# Designing a minibinder against a Geodermatophilus anti-sigma-factor antagonist

The target was an anti-sigma-factor antagonist from Geodermatophilus.

Target sequence: MSLPPSSPVGELPRPPLLAEVDVVGGRLRLIGRLDSRTARILHSAVSGLLLTEQRRWVLDVAALTVTDHTGLRAIGAAYRRLLRHDRRMTLSGTSPDLQRVLTRLRLGPHLLDDDHAEPVPA

Starting binder sequence: MKRYTKEEIEEIARKNPNRDVRLIILAIAKKAERAQLILPVKVEGNKIYWTYVFASPEEFEAFLSR

Here is the predicted structure of the unmutated complex.
């Protein structure tokens, strides 16, 4: 630890996860890595979504890498939390591999197809 | 993305015509007050950019310099 890192200043780290919230469009876009170290960014973003009157949200994962099981669980938790508060969330930009994983974990019908997501009973 | 004080971000919120955007910005400002130096946010109309709460002011400043 005795050498000053003169090179790292010029090569700044990318943010590990960026959340872009489009309030009017009802879209949350995640850019980067979703894992145990970044899952709380998603949790914080969902808390913000719940402050709005928007009832339908698309979680755009086209630029997202899910690198561990905690990341997958965080997506499911976001879906369940929004549903508990009378909001719906579906995914867009999923890869075929991610779709297969979500189906195997029984998250597919809830997240991949709006028509299969059950609304909260009136 | 810019580093804002709580007062600056509250002023940005007051200027936004969309209530839902104002509420989100104010919630972020409340969290930033607890962290003092960590407010990695950018607001462009109805879009809000949200990122990781950094472990140190140096990490935050490095992120902002990109």
């Amino acid at each position: 630890m005795s050498l000053p890192p003169s090179s790292p200043v010029g090569e700044l780290p990318r943010p590990p996860l960026l959340a872009e919230v489009d309030v009017v469009g009802g879209r949350l876009r995640l850019i980067g890595r979703l894992d145990s170290r970044t899952a709380r960014i998603l949790h914080s973003a969902v808390s913000g979504l719940l402050l709005t009157e928007q009832r339908r949200w698309v979680l755009d994962v086209a630029a997202l890498t899910v690198t561990d099981h905690t990341g997958l669980r965080a997506i499911g938790a976001a879906y369940r939390r929004l549903l508990r508060h009378d909001r719906r969330m579906t995914l867009s930009g999923t890869s075929p591999d991610l779709q297969r994983v979500l189906t195997r974990l029984r998250l597919g019908p809830h997240l991949l197809d709006d028509d299969h997501a059950e609304p909260v009973p009136a | 993305m810019k580093r804002y004080t709580k007062e600056e971000i509250e002023e940005i919120a007051r200027k936004n015509p969309n209530r839902d955007v104002r509420l989100i910005i104010l919630a972020i400002a409340k969290k930033a007050e607890r962290a003092q130096l960590i407010l990695p946010v950018k607001v462009e109309g109805n879009k809000i950019y949200w990122t990781y709460v950094f472990a140190s002011p140096e990490e935050f400043e490095a992120f902002l310099s990109r």

All structures and effects on binding were computed, not measured.

## The rim of the interface

Trial 1 made two binder substitutions, D20→K in helix 2 and N46→D in a loop. D20 had touched target V23 and T52 and hydrogen-bonded to the E53 backbone, while N46 had paired backbones with target V23 and touched V24. Introducing both was predicted to lower binding. The variant could not be placed reliably, so contacts offered no explanation. The starting design remained the template, the best design so far and the basis for the next trial.

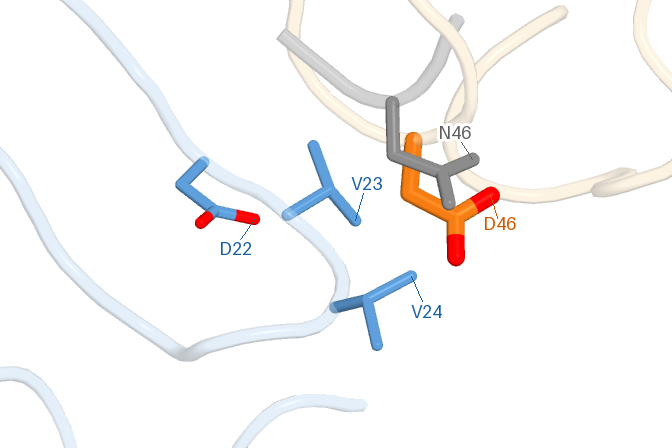
Binder N46→D, overlaid on the template's pose, with the old side chain gray, the new one orange and target D22, V23 and V24 blue. Dashes in these pictures mark polar contacts in a single prediction; the text goes by what most predictions agree on, which may be fewer bonds.

Trial 2 combined D20→P, at that same helix position, with Y52→R in strand 2, where the tyrosine had rested against target R40 and I41. Where these substitutions were made, predicted affinity slipped. No dependable pose emerged. Proline may have disturbed the helix, or arginine may have been repelled by target R40.

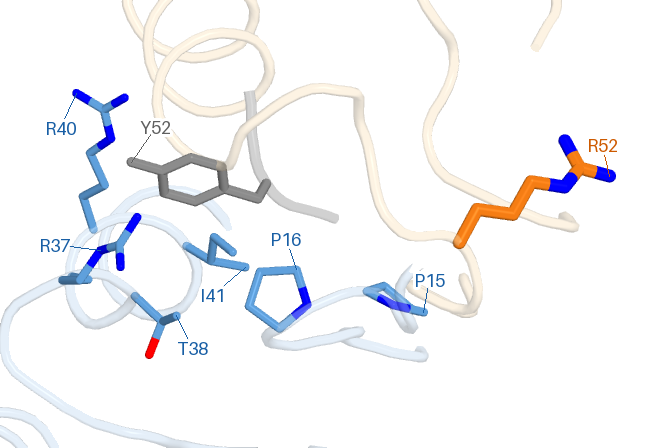
Binder Y52→R, overlaid on the template's pose, near target R37, R40 and I41.

Trial 3 introduced F63→W in helix 3 and R66→W at the binder's tail. F63 had touched target P15, whereas R66 had no lasting partner. The model suggested that the pair hindered recognition of the target. The binding geometry was uncertain, leaving the cause open.

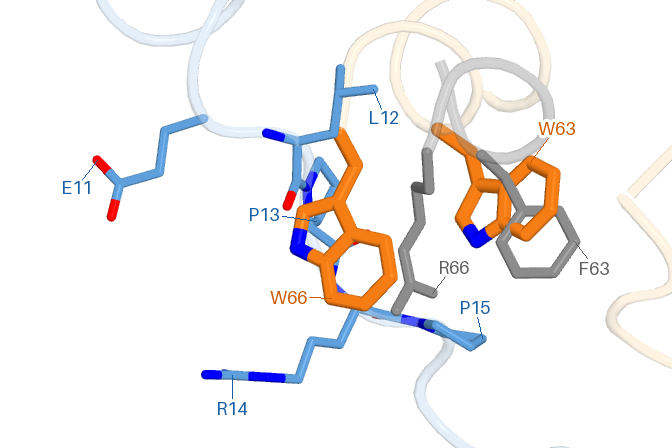
Binder F63→W and R66→W, overlaid on the template's pose, beside target residues E11 to P15.

## Strand 2 and the target's strand

Trial 4 made Y49→K in strand 2, replacing a tyrosine that lay against target L18 and E20 and hydrogen-bonded to the latter. The takeaway was that predicted binding held steady, and the template was kept. Lysine might have been expected to attract the glutamate, but there was no reliable pose to show such a pairing.

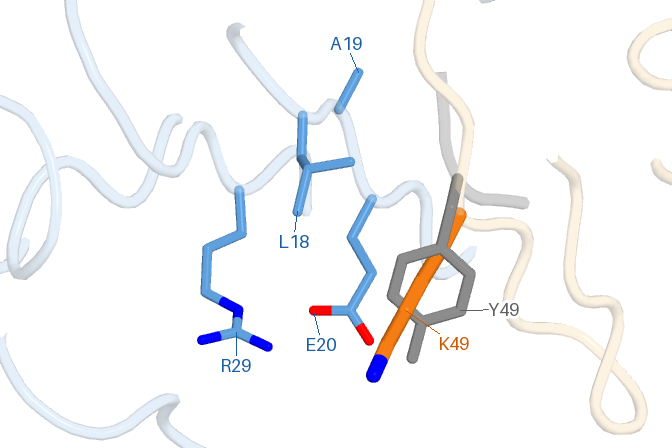
Binder Y49→K beside target L18, A19, E20 and R29.

Trial 5 changed the same tyrosine by Y49→T and added V53→N at a loop position with no steady target contact. Introducing these substitutions was predicted to raise binding, and the variant became the template. T49 still touched target E20, and the pose shifted: binder K47 moved from target D22 to E20, binder T51 gained target L18, and binder D20 left target V23. Threonine favors strands and may have helped this one settle, although neither substitution was tested alone.

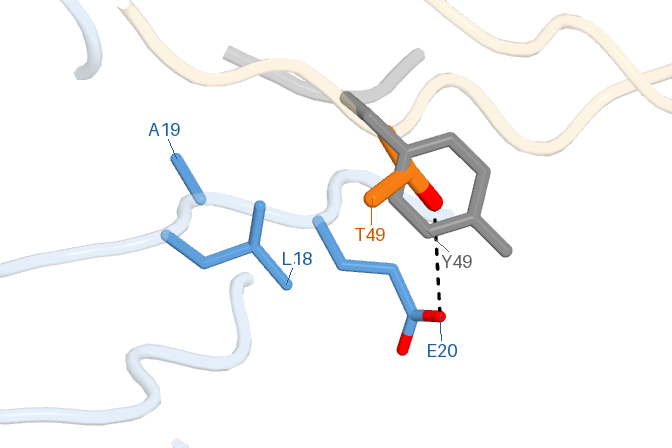
Binder Y49→T beside target L18, A19 and E20.

## The face of the target's helix

Trial 6 combined A27→L in helix 2, W50→F in strand 2 and R66→Q in the unengaged tail. A27 had only grazed target L51. W50 had paired backbones with target A19 and nestled among A19, V21 and A45. With these substitutions, predicted affinity climbed sharply, and all three entered the template.

L27 now rested on target S47 and L51. F50 kept the backbone bond and the contacts with target A19 and A45, trading V21 for I41 and S44. Better nonpolar packing along the target's helix probably explained the gain, which came despite binder D20 approaching the like-charged target E53.

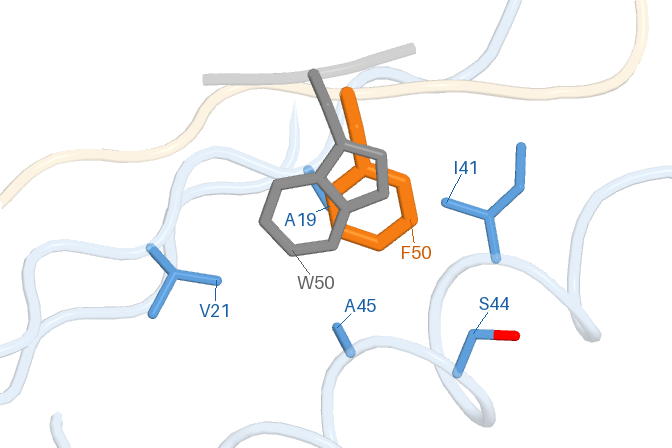
Binder W50→F among target A19, V21, I41, S44 and A45.

Trial 7 made Y52→M in strand 2, where the ring by then lay against target I41 and S44. The model suggested that this greatly hindered recognition. M52 touched target S44 and made a backbone hydrogen bond with R40, but both it and binder F50 lacked contact with target I41. A flexible chain apparently could not replace the broad aromatic surface.

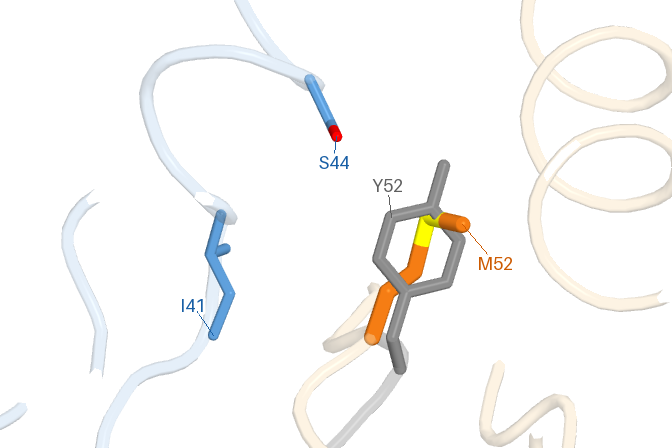
Binder Y52→M beside target I41 and S44.

Trial 8 joined the loop substitutions L37→Q and N53→V with T49→R in strand 2. In this template, L37 had brushed target R40, N53 had hydrogen-bonded to the backbone of target R37, and T49 had touched target L18 and E20. The takeaway was that computed binding deteriorated badly.

R49 formed a salt bridge with target E20, and V53 met target R40 and I41. However, Q37 had no steady partner, the asparagine's hydrogen bond was gone, and binder F50 lost target I41. The new charge pair evidently did not make up for the other changes.

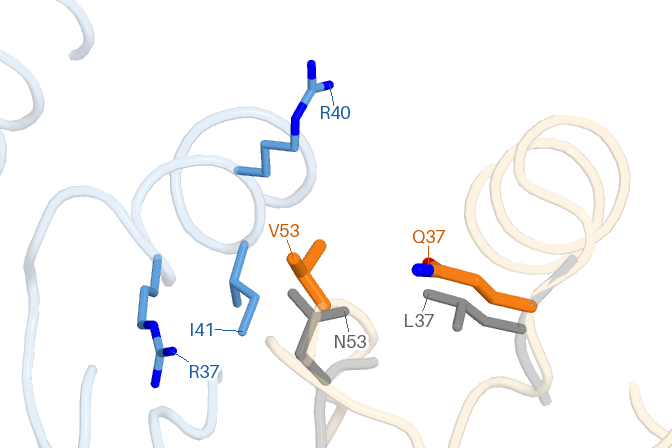
Binder N53→V and L37→Q near target R37, R40 and I41.

Trial 9 made F50→L alone, replacing the strand 2 ring that sat among target A19, I41, S44 and A45. Introducing leucine was predicted to lower binding steeply. The variant had no trustworthy pose, but the result implied that hydrophobicity was not enough here and that the ring's size or flat shape mattered.

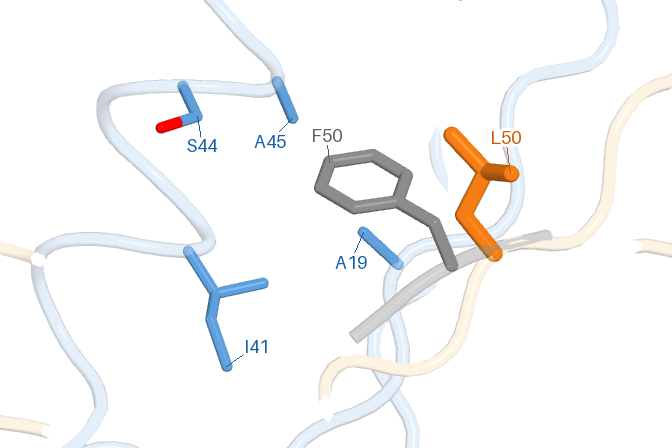
Binder F50→L, overlaid on the template's pose, among target A19, I41, S44 and A45.

Trial 10 made the reversion L27→A in helix 2, where leucine had leaned on target S47 and L51. Where this was done, predicted affinity fell sharply. Alanine scarcely reached target L51, and binder F50 lost target I41. This isolated the value of the leucine, whose reach probably helped seat the binder against the target's helix.

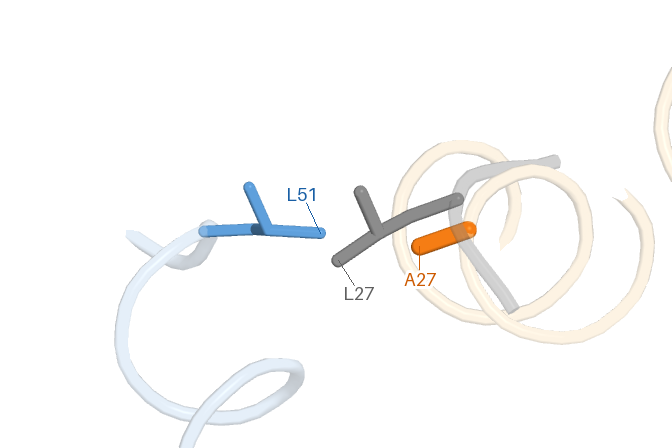
Binder L27→A near target L51, with the template overlaid on the new pose.

Trial 11 changed that leucine by L27→Q, together with K47→A in strand 2 and N53→Y in the following loop. K47 had touched target E20, and N53 had bonded to the backbone of target R37. The model suggested that the combination severely hindered recognition.

Q27 kept leucine's partners and hydrogen-bonded to the backbone of target G48, while binder K31 bonded to target S44. Y53 reached target L12, but A47 only skimmed target V21 and D22, and binder F50 again lost target I41. The added hydrogen bonds may have been poor compensation for nonpolar packing, though no one substitution could be blamed.

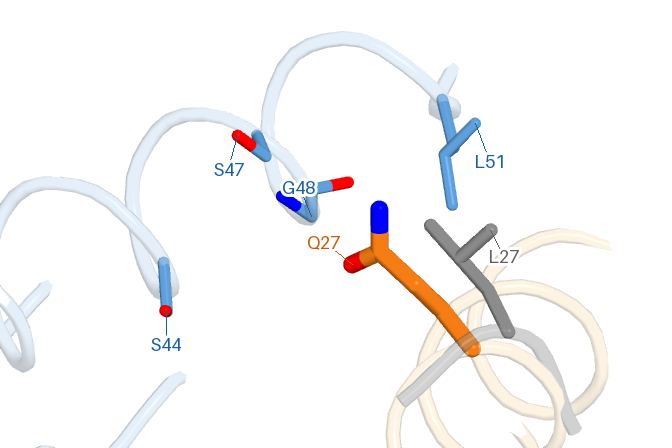
Binder L27→Q near target S44, S47, G48 and L51, with the template overlaid on the new pose.

## The binder's sheet and adjoining loop

Trial 12 restored the starting strand 2 residues through T49→Y and F50→W. T49 had touched target L18 and E20, and F50 had spanned target A19, I41, S44 and A45. The takeaway was a large deterioration in predicted binding. Y49 hydrogen-bonded to target E20, while W50 kept its backbone bond but contacted target V21 instead of I41 and S44. The larger ring plausibly fitted the helix less well, though the tyrosine may also have contributed.

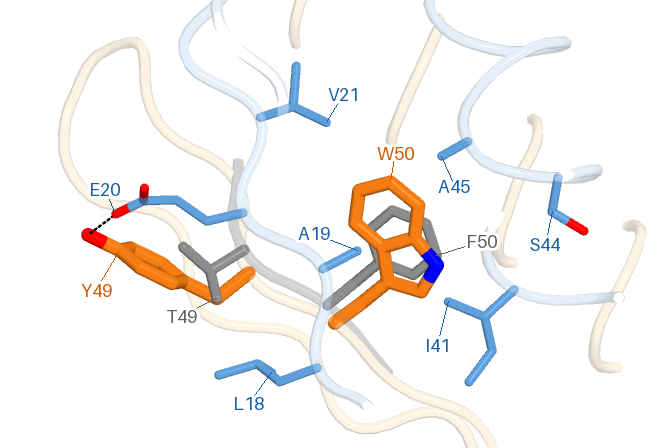
Binder T49→Y and F50→W with target residues L18 to V21, I41, S44 and A45.

Trial 13 made P40→V in binder strand 1, where the proline had no persistent target contact. Introducing valine was predicted to raise binding, and it was carried forward in the template. V40 made no steady contact either. Binder D20 lost both its hydrogen bond and its like-charge proximity to target E53, and binder L23 left target L51. These contacts did not clearly explain the gain; valine may have steadied the sheet by supplying the backbone NH that proline lacks.

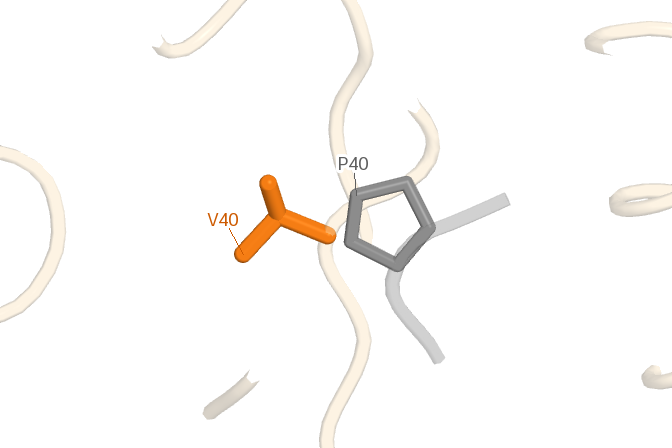
Binder P40→V, with no target residue near enough to be drawn.

Trial 14 paired T49→R with T51→I in strand 2. T49 by then only brushed target A19 and E20, whereas T51 hydrogen-bonded to the backbone of target L17 and touched L18. With these substitutions, modelled affinity dropped steeply. The pose was unresolved. Isoleucine lacks threonine's hydroxyl, which may have cost the hydrogen bond, but the arginine could also have been responsible.

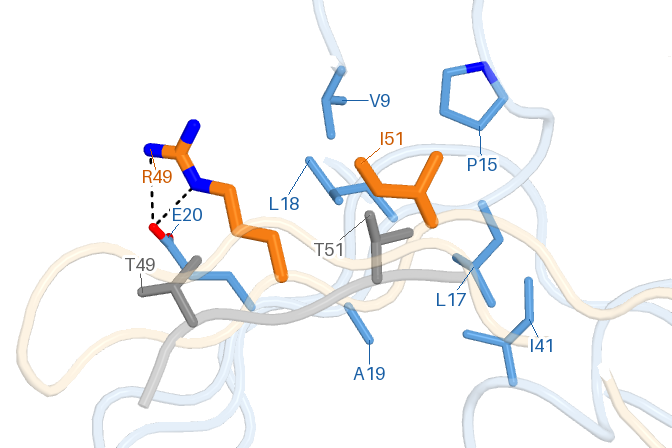
Binder T49→R and T51→I near target L17, L18, A19 and E20.

Trial 15 combined N46→Y in the loop, K47→H in strand 2 and F63→V in helix 3. N46 had paired backbones with target V23 and touched V24, K47 had lain against target E20 and D22, and F63 had met target P16. The model suggested that these changes strongly hindered recognition. No reliable placement was found. A distorted turn or the loss of positive charge beside the target's acidic residues were possible causes.

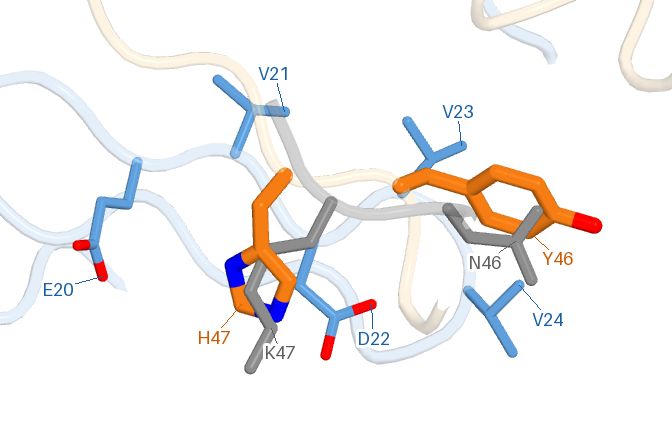
Binder N46→Y and K47→H along target residues E20 to V24.

## The binder's helices

Trial 16 made L27→Y in helix 2 and F63→W in helix 3, whose old side chains had touched target S47 and L51, and target P16, respectively. The takeaway was that predicted binding held steady, so the template stayed.

Y27 retained leucine's partners and added a hydrogen bond to target S47, while W63 moved to target R37. Binder D20, L23 and I24 picked up target E53, L51 and T52, respectively, and binder K31 left target S44. Tyrosine seemed to supply the reach that alanine had lacked.

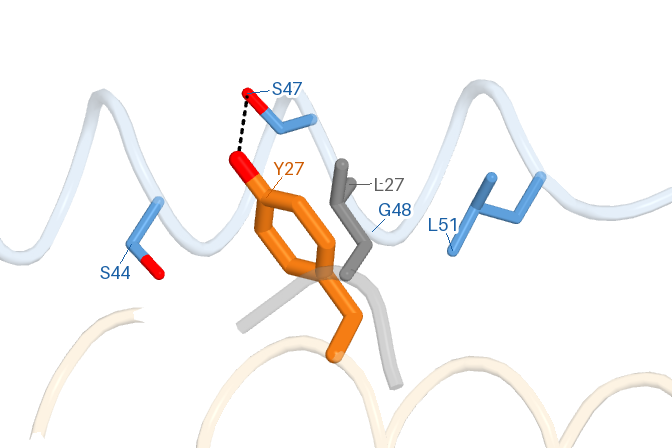
Binder L27→Y beside target S44, S47, G48 and L51.

Trial 17 made F63→M alone, removing the helix 3 ring from beside target P16. Introducing methionine was predicted to leave binding intact, and the template was unchanged. M63 touched target L12 instead, suggesting that this peripheral position could exchange one partner for another at little cost.

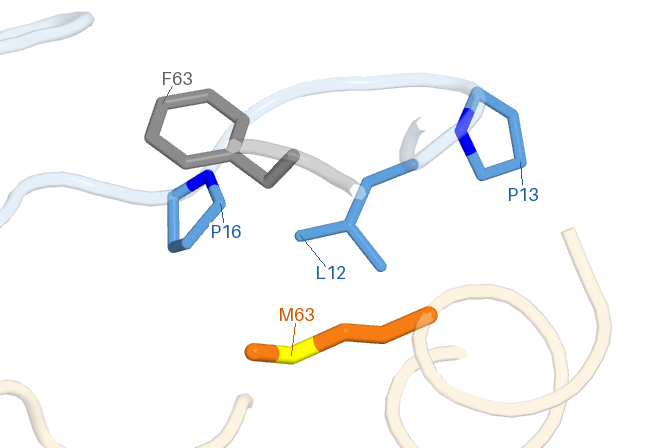
Binder F63→M near target L12, P13 and P16, with the template overlaid on the new pose.

Trial 18 brought together N18→K in a loop, K31→N in helix 2 and T49→N in strand 2. N18 had grazed target V23 and V24, K31 had rested on target S44, and T49 had lightly touched target A19 and E20. Where these were made, predicted affinity fell a long way. The complex was too uncertain to reveal why, although asparagine is generally a weak former of both helices and strands.

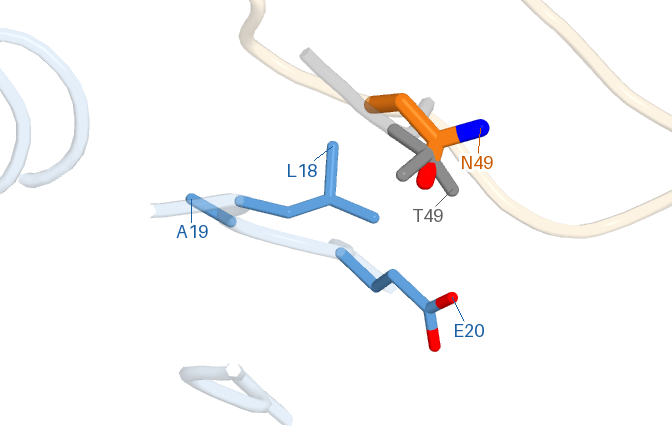
Binder T49→N beside target L18, A19 and E20.

Trial 19 combined I24→L and L27→R in helix 2 with E58→R in helix 3. I24 had covered target G48, L27 had touched target S47 and L51, and E58 had no stable partner. The model suggested that recognition was essentially unaffected, and the template was retained.

L24 touched target V21 and G48, and R27 lay along target S47, G48 and L51. Binder L23 regained target L51, binder D20 regained its bond and like-charge proximity to target E53, and binder F50 left target S44. Arginine's long hydrocarbon stem probably stood in for leucine.

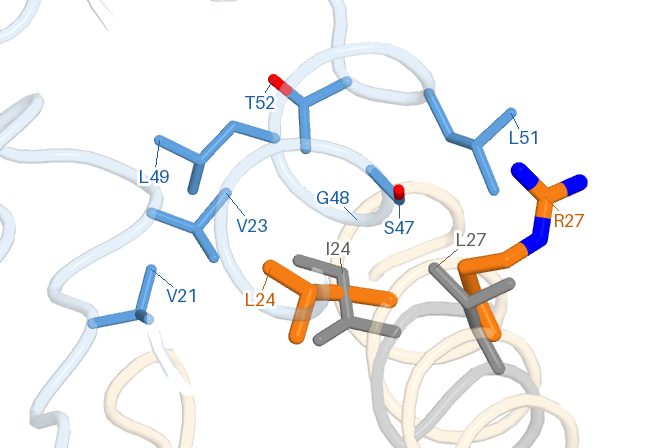
Binder I24→L and L27→R near target V21, S47, G48 and L51.

## The whole interface

The best design came from trial 13. It carried A27→L, P40→V, Y49→T, W50→F, V53→N and R66→Q, had a confidently modelled interface, and was predicted to bind far better than the starting design.

Final binder sequence: MKRYTKEEIEEIARKNPNRDVRLIILLIAKKAERAQLILVVKVEGNKITFTYNFASPEEFEAFLSQ

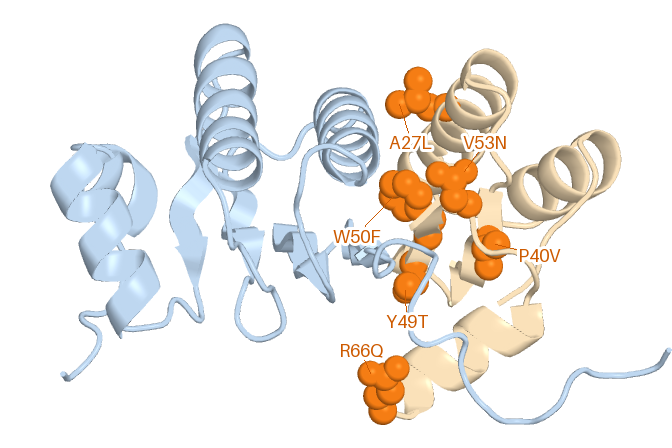
The final complex, with the target pale blue, the binder pale orange and side chains that differ from the start as orange spheres.

The predictions favored a binder that paired with the target's strand while covering the neighboring helix. Binder N46, I48 and F50 made backbone hydrogen bonds with target V23, V21 and A19, respectively, and binder T51 bonded to the backbone of target L17. The clearest side-chain preferences in the binder were phenylalanine at 50 and tyrosine at 52, both against target I41 and S44, and leucine at 27, against target S47 and L51. Tyrosine and arginine were also tolerated at 27 alongside other substitutions.

Away from the contact surface, the predictions preferred valine to proline at binder position 40. Threonine at 49 and asparagine at 53 were favored as a pair, and position 63 accepted methionine.

The predictions argued against leucine at binder position 50, methionine at 52 and alanine at 27. Tryptophan at 50, glutamine at 27 and arginine at 49 were also suspect, though tested only in combinations. Above all, they favored preserving the packing around target I41, since variants that lost binder F50's contact there fared much worse even when they gained a hydrogen bond or salt bridge.